User: What sets this binding site apart is a tryptophan on a helix, with a second tryptophan right beside it. The target is a DUF4019 domain-containing protein from Novosphingobium, and the binder is a nanobody.
Target: MEYLGSGPIDWLCSAEAFLALVDRDDWAASWQATHKSFQLLNTVDWWAKASEGVRGRVGKPITRRLEKVDFTPAPPNGYWTVTFKARYAKAGDVTETLQMASEDGGWKVTAITVE
Starting nanobody: EVQLVESGGGLVQPGGSLRLSCAASGRSISDYSMAWFRQAPGQEREFVAGIRRSDGSTLYADSVRGRFTNSRDNSKNTLYLQMNSLRAEDTAVYYCAASSRKDYGSSFTEYTMDYWGQGTLVTVSS

Predicted structure:
Amino acid sequence: MEYLGSGPIDWLCSAEAFLALVDRDDWAASWQATHKSFQLLNTVDWWAKASEGVRGRVGKPITRRLEKVDFTPAPPNGYWTVTFKARYAKAGDVTETLQMASEDGGWKVTAITVE
Amino acid sequence: EVQLVESGGGLVQPGGSLRLSCAASGRSISDYSMAWFRQAPGQEREFVAGIRRSDGSTLYADSVRGRFTNSRDNSKNTLYLQMNSLRAEDTAVYYCAASSRKDYGSSFTEYTMDYWGQGTLVTVSS
Repeated sequence: MEYLGSGPIDWLCSAEAFLALVDRDDWAASWQATHKSFQLLNTVDWWAKASEGVRGRVGKPITRRLEKVDFTPAPPNGYWTVTFKARYAKAGDVTETLQMASEDGGWKVTAITVE
Repeated sequence: EVQLVESGGGLVQPGGSLRLSCAASGRSISDYSMAWFRQAPGQEREFVAGIRRSDGSTLYADSVRGRFTNSRDNSKNTLYLQMNSLRAEDTAVYYCAASSRKDYGSSFTEYTMDYWGQGTLVTVSS
């Protein structure tokens, strides 16, 4: 379940740090903060183009609050799903969801949805 | 919800080809990100190929890139996997999977998939 006794917010801090990079349009840095499995399927150039499209459609972030977290027990160390309620300038109220997996003693993003 | 049924598995010699089909019913496959996974005996299920819902782009695991082609036909509500230049290590049960998630970036982990077919066995052997 939990990563070797680390506090329950380590994956939350990682999720929020990732979103801060995306919120300032730092596609290279946000890509580097993703899990290796994400990087193998999504090149940094693809990620930049996809993110520009989504962020152009939804607009600038206004507010974001944690709504819920869910843990999925699965090899090797489980997955955290972190769900935010967010308000964006163009899209209004949306649900923002990150899936997180362990890597090198930390937690990295494996999936992101805004809807 | 969507139901998925794979077909087309069988025995084939190394270097041969097979085409797998995944027939969907209940819902349109255009509503989902679609993927093929495979599981060899004693192994974890692994991603093989996918099609992103968001832009229709295709993705491949490194082990199959250049040999397998993933495609879909929305009018027949069917996902296909054309497998060429088959090798012994491609022997596995192949599963079709669908995700209702609107991920714009994903690792295509099995844990993001909501619906699964029963699997079809592919054996590559002399």
How does the nanobody sit there, and how firm is the evidence?

Reply: Those are target Trp46 and Trp47. In the model, binder Tyr104 packs on Trp47, while Arg52 and Asp55 in CDR2 meet Trp46. The CDR3 backbone pairs with a target strand at Thr110 and Ile112. Numbering is sequential along each chain. Structures are modelled, and whether a mutation helps, harms or leaves binding alone is likewise computed, not measured.

User: Binder Arg52 hydrogen-bonds to target Asn42 and the backbone of Leu41, and packs on Trp46. Binder Asp55 hydrogen-bonds to Trp46. Should Arg52Asn + Asp55His go into the affinity-maturation round?

Reply: No; it is predicted to undermine binding, by a wide margin. The model finds no reliable placement for either new residue. Asparagine is probably too short to replace arginine's contacts, though the pair can't show which mutation costs more. The starting design remains the running best.

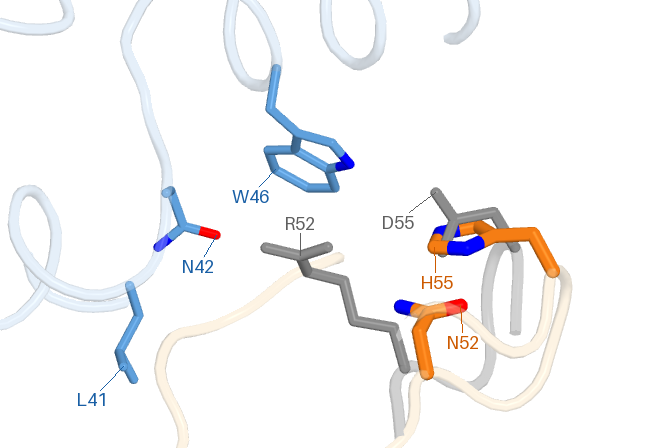
Arg52Asn + Asp55His laid onto the earlier design's pose, near target Leu41, Asn42 and Trp46, with the old side chains gray, the new ones orange and the target's residues blue. Throughout, dashed lines are the polar contacts of just the one model drawn; the text counts only contacts that most of the models share.

User: Glu110, late in CDR3, has no steady target contact. Is the binder expected to bind better with Glu110Arg?

Reply: No, much worse. Again no dependable pose emerges. The contacts don't explain the loss, since Glu110 had none to lose, but as a lone mutation it carries the blame in this background. The running best is unchanged.

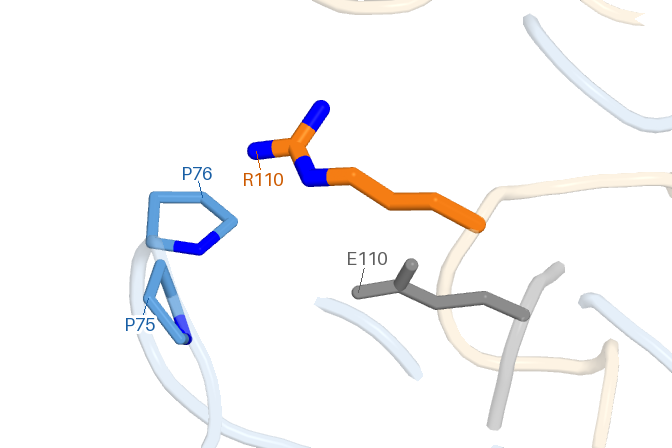
Glu110Arg, with target Pro75 and Pro76.

User: Next, Ser57Tyr + Lys102Arg + Asp103Pro + Gly105Phe. Ser57 in CDR2 grazes target Trp46. In CDR3, Lys102 packs on Glu115, Asp103 hydrogen-bonds to Thr113 through both backbone and side chain, and Gly105 pairs backbone to backbone with Ile112. Does this variant gain or lose predicted affinity?

Reply: It loses affinity, heavily, and the new residues can't be placed with confidence. One plausible cause is phenylalanine's bulk where glycine had no side chain, but four mutations arrive together. The running best stands.

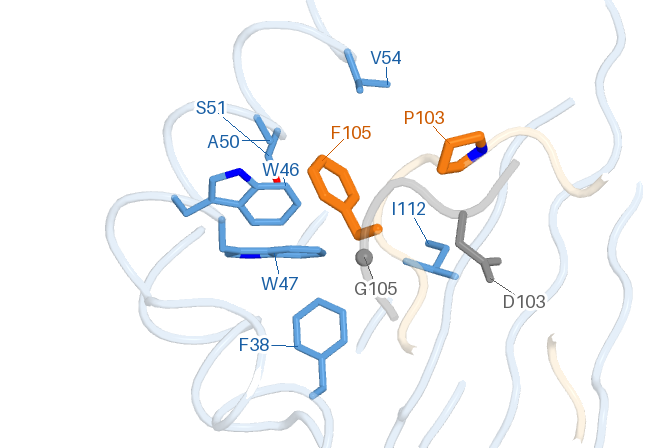
Asp103Pro and Gly105Phe near target Phe38, Trp46, Trp47, Ala50, Ser51, Val54 and Ile112.

User: Suppose Ser57 stays and the variant is Lys102Arg + Asp103Pro + Gly105Phe + Ser106Gly. The backbone of Ser106 hydrogen-bonds to target Asn42; the other three residues touch Glu115, Thr113 and Ile112 as before. Is predicted binding better, or not?

Reply: Not. It's much worse, again without a trustworthy pose. So Ser57Tyr isn't needed for a loss of this size. Proline's rigidity may disturb the loop, though the group hides each mutation's share. The starting design still leads.

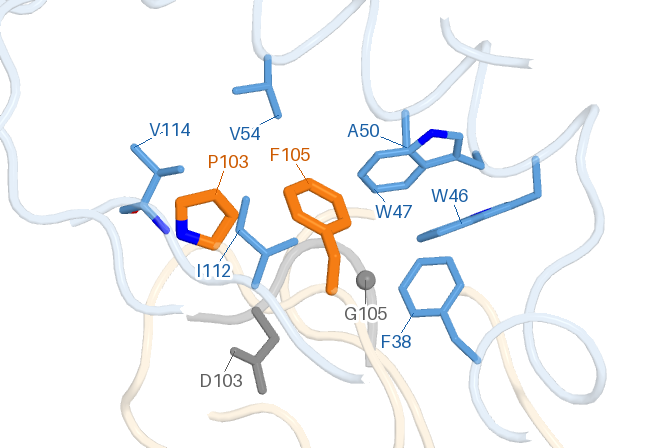
Asp103Pro and Gly105Phe near target Phe38, Trp46, Trp47, Ala50, Val54, Ile112 and Val114.

User: Ser33, in CDR1, makes no steady target contact. Would Ser33Ala be expected to tighten or loosen the grip on the target?

Reply: Tighten it. Ala33 doesn't touch the target steadily either, so any benefit must be indirect. Elsewhere, Tyr104 adds packing on Val114, while Lys102 lets go of Glu115 and Asp103 loses its backbone bond to Thr113. Those changes don't clearly explain the gain. Ser33Ala is carried forward in the new running best.

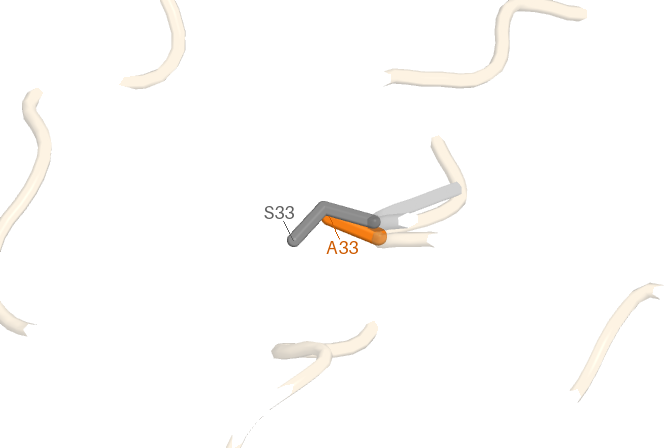
Ser33Ala, with no target residue close enough to be drawn.

User: On that background, consider Arg52Leu + Arg101Glu + Lys102Tyr + Ser107Phe. Arg52 still holds Leu41, Asn42 and Trp46. Arg101 brushes Ala111 and Thr113; Lys102 now only brushes Ile112, Thr113 and Glu115. Ser107 packs on Ser37 and Thr110, and its side chain hydrogen-bonds to Ser37 and the backbones of Phe38 and Thr110. Up, down or flat for predicted binding?

Reply: Down, by a lot. No new contacts can be read from the unsettled model. Leucine and phenylalanine can't replace the side-chain hydrogen bonds of Arg52 and Ser107, which may contribute. The Ser33Ala variant stays the running best.

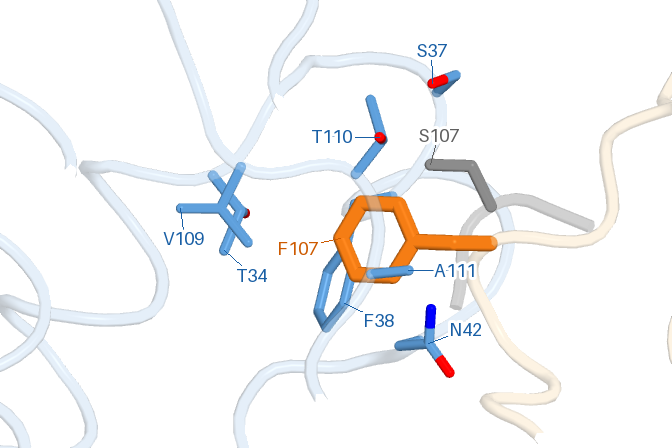
Ser107Phe laid onto the earlier design's pose, near target Thr34, Ser37, Phe38, Asn42, Val109, Thr110 and Ala111.

User: Gly105 pairs through its backbone with target Ile112. Should Gly105Leu, alone, go into the affinity-maturation round?

Reply: No; it is predicted to undermine binding severely, with no settled pose. Here the loss belongs to one mutation. Leucine's added bulk probably doesn't fit where glycine lets the backbone come close. The running best holds.

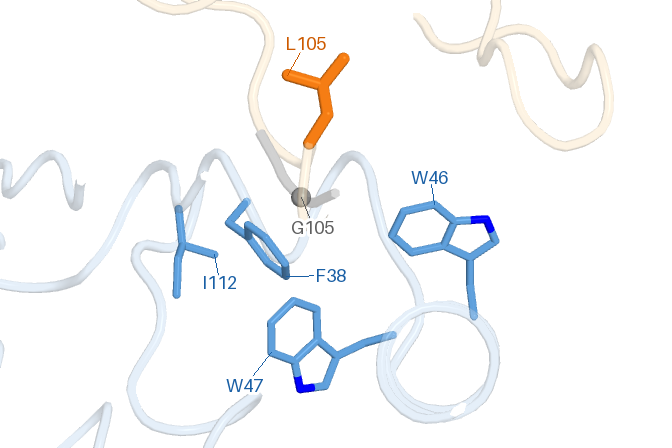
Gly105Leu near target Phe38, Trp46, Trp47 and Ile112.

User: Tyr104 packs on target Trp47, Ser51, Val54, Ile112 and Val114, and its backbone pairs with Ile112. Does the model expect better binding with Tyr104Arg?

Reply: No, much worse, and the arginine has no credible resting place. A positive charge likely sits poorly among these mostly nonpolar neighbours. The running best keeps Tyr104.

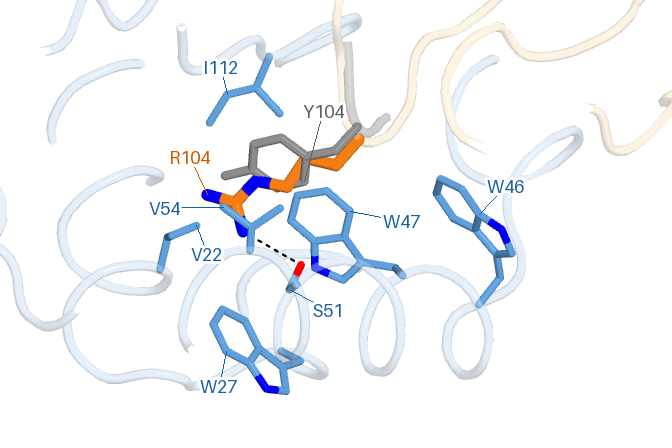
Tyr104Arg near target Val22, Trp27, Trp46, Trp47, Ser51, Val54 and Ile112.

User: Now Gly105Val + Ser107Ile + Thr109Met + Thr112Ser. Gly105 and Ser107 have their contacts with Ile112, Ser37, Phe38 and Thr110. Thr109 packs on Tyr79 and hydrogen-bonds to Gln99, and Thr112 brushes Gln99 and Ala111. Is predicted affinity gained or lost?

Reply: It is lost, by a large margin, and the interface can't be modelled reliably. Valine again adds bulk at Gly105, a likely problem, but the other mutations may also contribute. Nothing is carried forward.

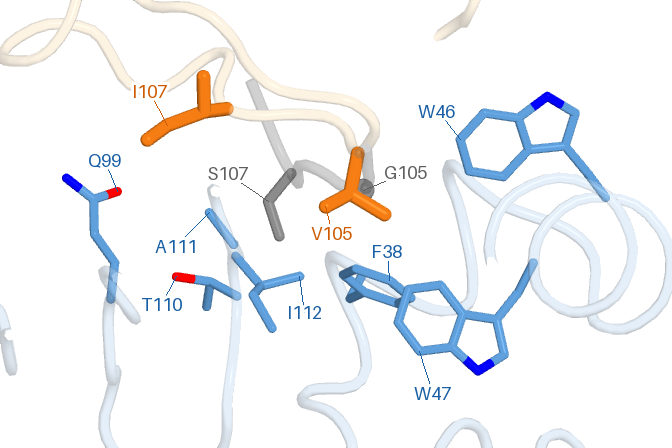
Gly105Val and Ser107Ile near target Phe38, Trp46, Trp47, Gln99, Thr110, Ala111 and Ile112.

User: Lys102 only brushes Ile112, Thr113 and Glu115, while Tyr104 fills the Trp47 pocket. Is predicted binding better after Lys102Tyr + Tyr104Trp, or not?

Reply: Better, yes. Trp104 keeps the tyrosine's contacts and adds packing on Val22 and a hydrogen bond to Ser51. Tyr102 packs on Thr97, Gln99, Ala111, Ile112 and Thr113. Ser107 gives up its bonds to Ser37 and the Phe38 backbone, and Asp103 its bond to Thr113. More aromatic surface probably outweighs those losses, with credit shared. Both mutations join the running best.

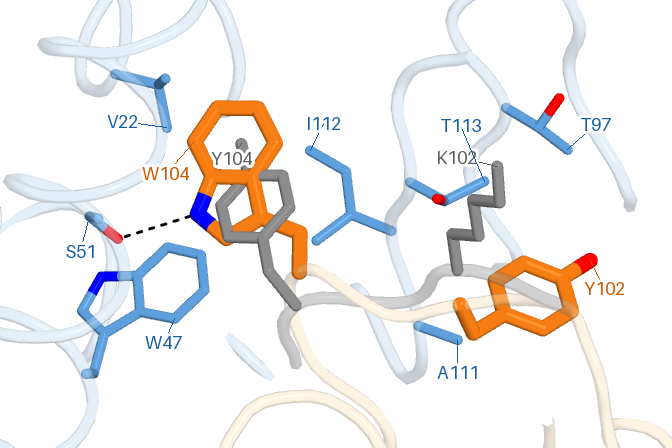
Lys102Tyr and Tyr104Trp near target Val22, Trp47, Ser51, Thr97, Ala111, Ile112 and Thr113.

User: Try Ser99Asp + Tyr102Lys + Trp104Tyr + Gly105Leu. Ser99 has no steady contact; Tyr102 and Trp104 have the packing just described, and Gly105 pairs with Ile112. Would this be expected to tighten or loosen the grip?

Reply: Loosen it, greatly, with no confident placement. Leucine's bulk at Gly105 is a likely contributor, having been costly alone; the shares of the rest are unclear. The running best keeps Tyr102 and Trp104.

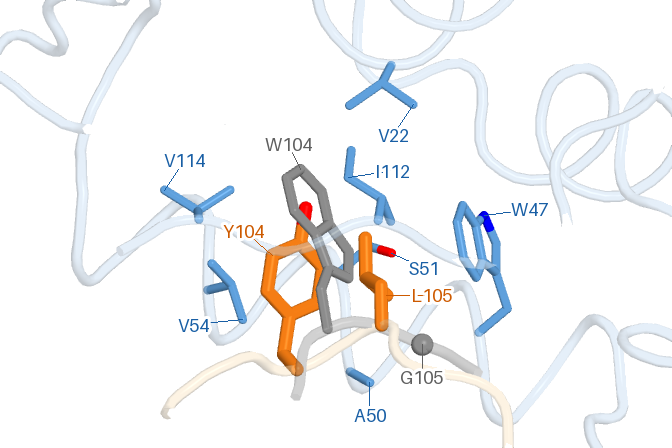
Trp104Tyr and Gly105Leu near target Val22, Trp47, Ala50, Ser51, Val54, Ile112 and Val114.

User: With Gly105 kept, what about Arg53Trp + Tyr102Lys + Trp104Tyr + Thr109Asn? Arg53 touches nothing steadily, Thr109 packs on Tyr79, and Tyr102 and Trp104 are as before. Up, down or flat, by prediction?

Reply: Down, sharply. The pose shifts: Lys102 has no steady contact, and Tyr104 lacks the tryptophan's contacts with Val22 and Val114 and its bond to Ser51. Trp53 finds no steady partner, while Asn109 still packs on Tyr79. Arg52 also loses Asn42 and Trp46. Reduced aromatic packing is a reasonable, unisolated explanation. The running best stays put.

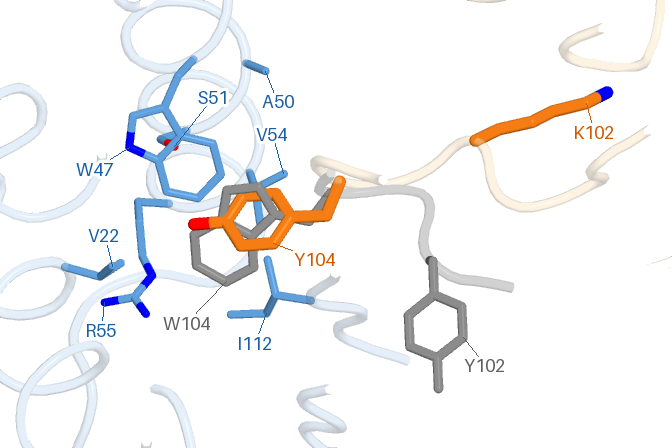
Tyr102Lys and Trp104Tyr near target Val22, Trp47, Ala50, Ser51, Val54, Arg55 and Ile112.

User: Leu59 packs on target Leu41. Ser107 packs on Ser37, Phe38 and Thr110 and bonds to the Thr110 backbone. Tyr111 packs on Thr72, Ala74 and Tyr79, and its backbone bonds to Gln99. Tyr102 packs broadly along the strand. Should Leu59Phe + Tyr102Gly + Ser107Pro + Tyr111Phe go into the affinity-maturation round?

Reply: No; it is predicted to undermine binding badly. Pro107 loses steady contact and Gly102 barely reaches the strand, whereas Phe59 keeps Leu41 and Phe111 keeps Thr72 and Tyr79. Trp104 also loses its backbone pairing with Ile112. Glycine's missing side chain explains the lost packing at 102, but not necessarily the whole result. The running best is unchanged.

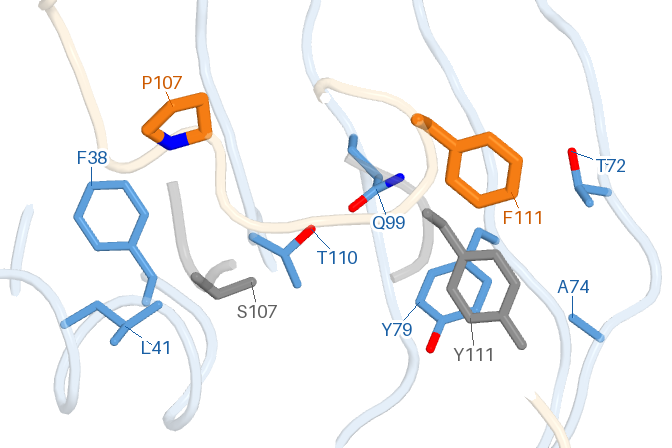
Ser107Pro and Tyr111Phe near target Phe38, Leu41, Thr72, Ala74, Tyr79, Gln99 and Thr110.

User: Consider Tyr102Arg + Asp103Phe + Thr109Ser + Glu110Arg. Tyr102 packs along the strand, Asp103 only brushes Ile112 and Thr113, Thr109 packs on Tyr79, and Glu110 has no steady contact. Does the model expect better binding?

Reply: Yes, better. Arg102 packs on Glu115, where opposite charges plausibly help, and its backbone pairs with Val114. Phe103 packs on Ala111 and Thr113, Ser109 hydrogen-bonds to Gln99, and Trp104 reaches Trp27. Arg110 still touches nothing steadily; costly alone earlier, it is tolerated in this company. The four can't be ranked, and all are carried forward.

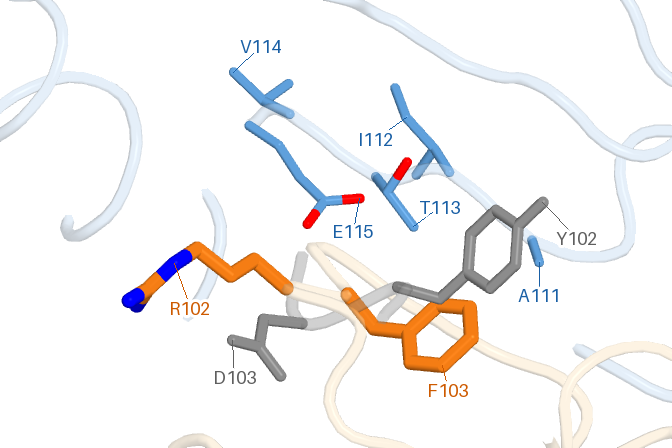
Tyr102Arg and Asp103Phe, with the old binder laid onto the new pose, near target Ala111, Ile112, Thr113, Val114 and Glu115.

User: Arg52 holds Leu41, Asn42 and Trp46; Arg102 holds Glu115 and Val114; Phe108 packs on Leu41; Ser109 bonds to Gln99. Does Arg52Lys + Arg102Leu + Phe108Trp + Ser109Gly gain or lose predicted affinity?

Reply: It loses affinity, by a large margin, and no stable pose is found. Leucine has no charge to offer Glu115, one possible factor among four. The running best keeps all four original residues.

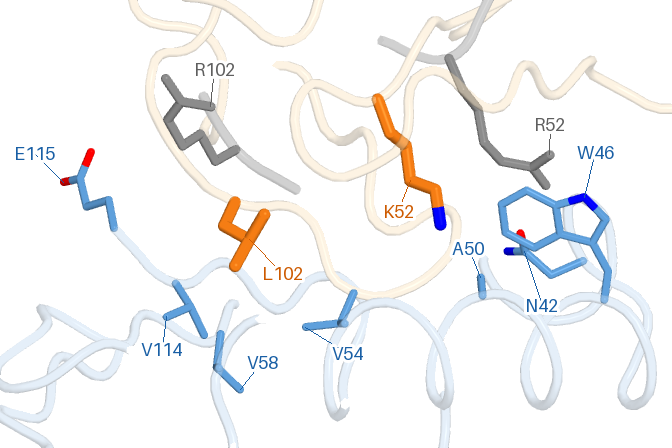
Arg52Lys and Arg102Leu near target Asn42, Trp46, Ala50, Val54, Val58, Val114 and Glu115.

User: Would Leu59Phe + Arg102Phe fare better by prediction, or not? Leu59 packs on Leu41, and Arg102 has its Glu115 and Val114 contacts.

Reply: Not. It's much worse, with neither phenylalanine placed convincingly. Losing the positive charge facing Glu115 may matter, but Leu59Phe is there too. The running best remains.

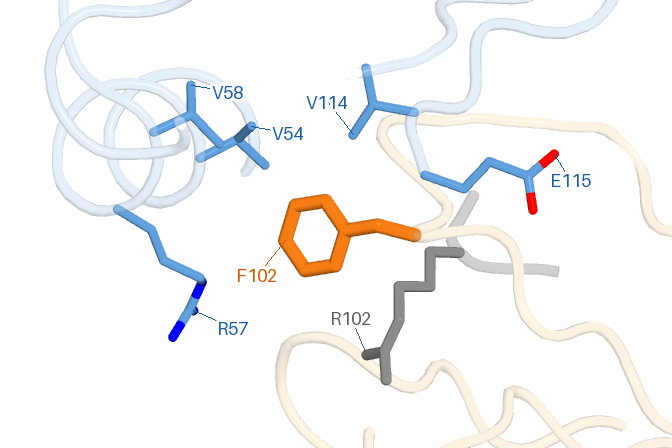
Arg102Phe near target Val54, Arg57, Val58, Val114 and Glu115.

User: Take Arg52Lys + Ser54Ala + Ser107Asn + Tyr111Met. Arg52 and Ser107 hold their usual partners, Ser54 brushes Trp46, and Tyr111 packs on Thr72, Ala74 and Tyr79. Is the grip expected to tighten or loosen?

Reply: Loosen, considerably. Lys52 keeps Asn42 and Trp46 but loses the Leu41 backbone. Asn107 keeps its packing and gains a bond to Ser37. Met111 retains only Tyr79, perhaps because it lacks an aromatic ring, and Ser109 loses Gln99. No single mutation can be blamed, and the running best stands.

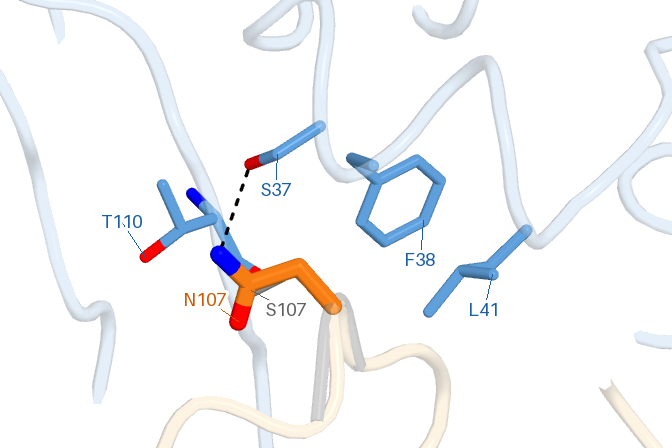
Ser107Asn near target Ser37, Phe38, Leu41 and Thr110.

User: Which design is the overall best?

Reply: The one carrying Ser33Ala + Lys102Arg + Asp103Phe + Tyr104Trp + Thr109Ser + Glu110Arg relative to the start. It is predicted to bind far better than the starting design, though whether it truly binds is unknown.
Final nanobody: EVQLVESGGGLVQPGGSLRLSCAASGRSISDYAMAWFRQAPGQEREFVAGIRRSDGSTLYADSVRGRFTNSRDNSKNTLYLQMNSLRAEDTAVYYCAASSRRFWGSSFSRYTMDYWGQGTLVTVSS

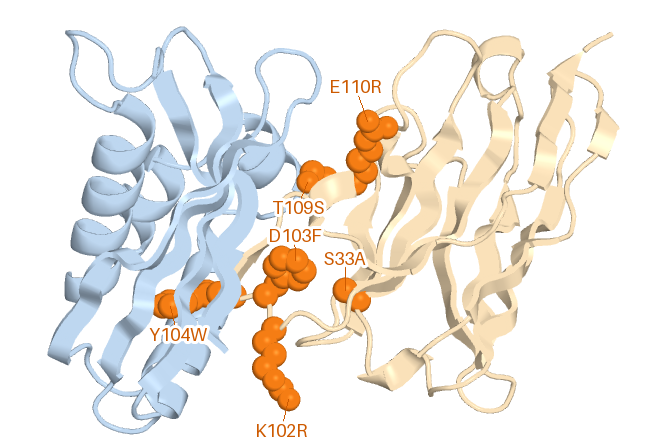
The whole final complex, with the target pale blue, the binder pale orange and the side chains that differ from the start shown as orange spheres.

User: So what does this target want from a binder?

Reply: The predictions favor a large aromatic at 104, tryptophan in the best design, to fill the pocket around Trp47, Val54 and Ile112; arginine there fares badly. They favor glycine at 105, beside Ile112: leucine alone is costly, and valine and phenylalanine appear only in losing groups. At 102, arginine suits Glu115 in the final setting, and phenylalanine at 103 adds packing on the strand, though both arrived in a group. Keep Arg52 for Leu41, Asn42 and Trp46, and a small, polar serine at 107 for Thr110; every replacement tried at either position sits in a losing group, so that advice is tentative. Leu59, Phe108 and Tyr111 supply nonpolar or aromatic packing, and their replacements are equally unisolated. Avoid judging 110 by contacts alone: arginine there loses by itself yet belongs to the best design.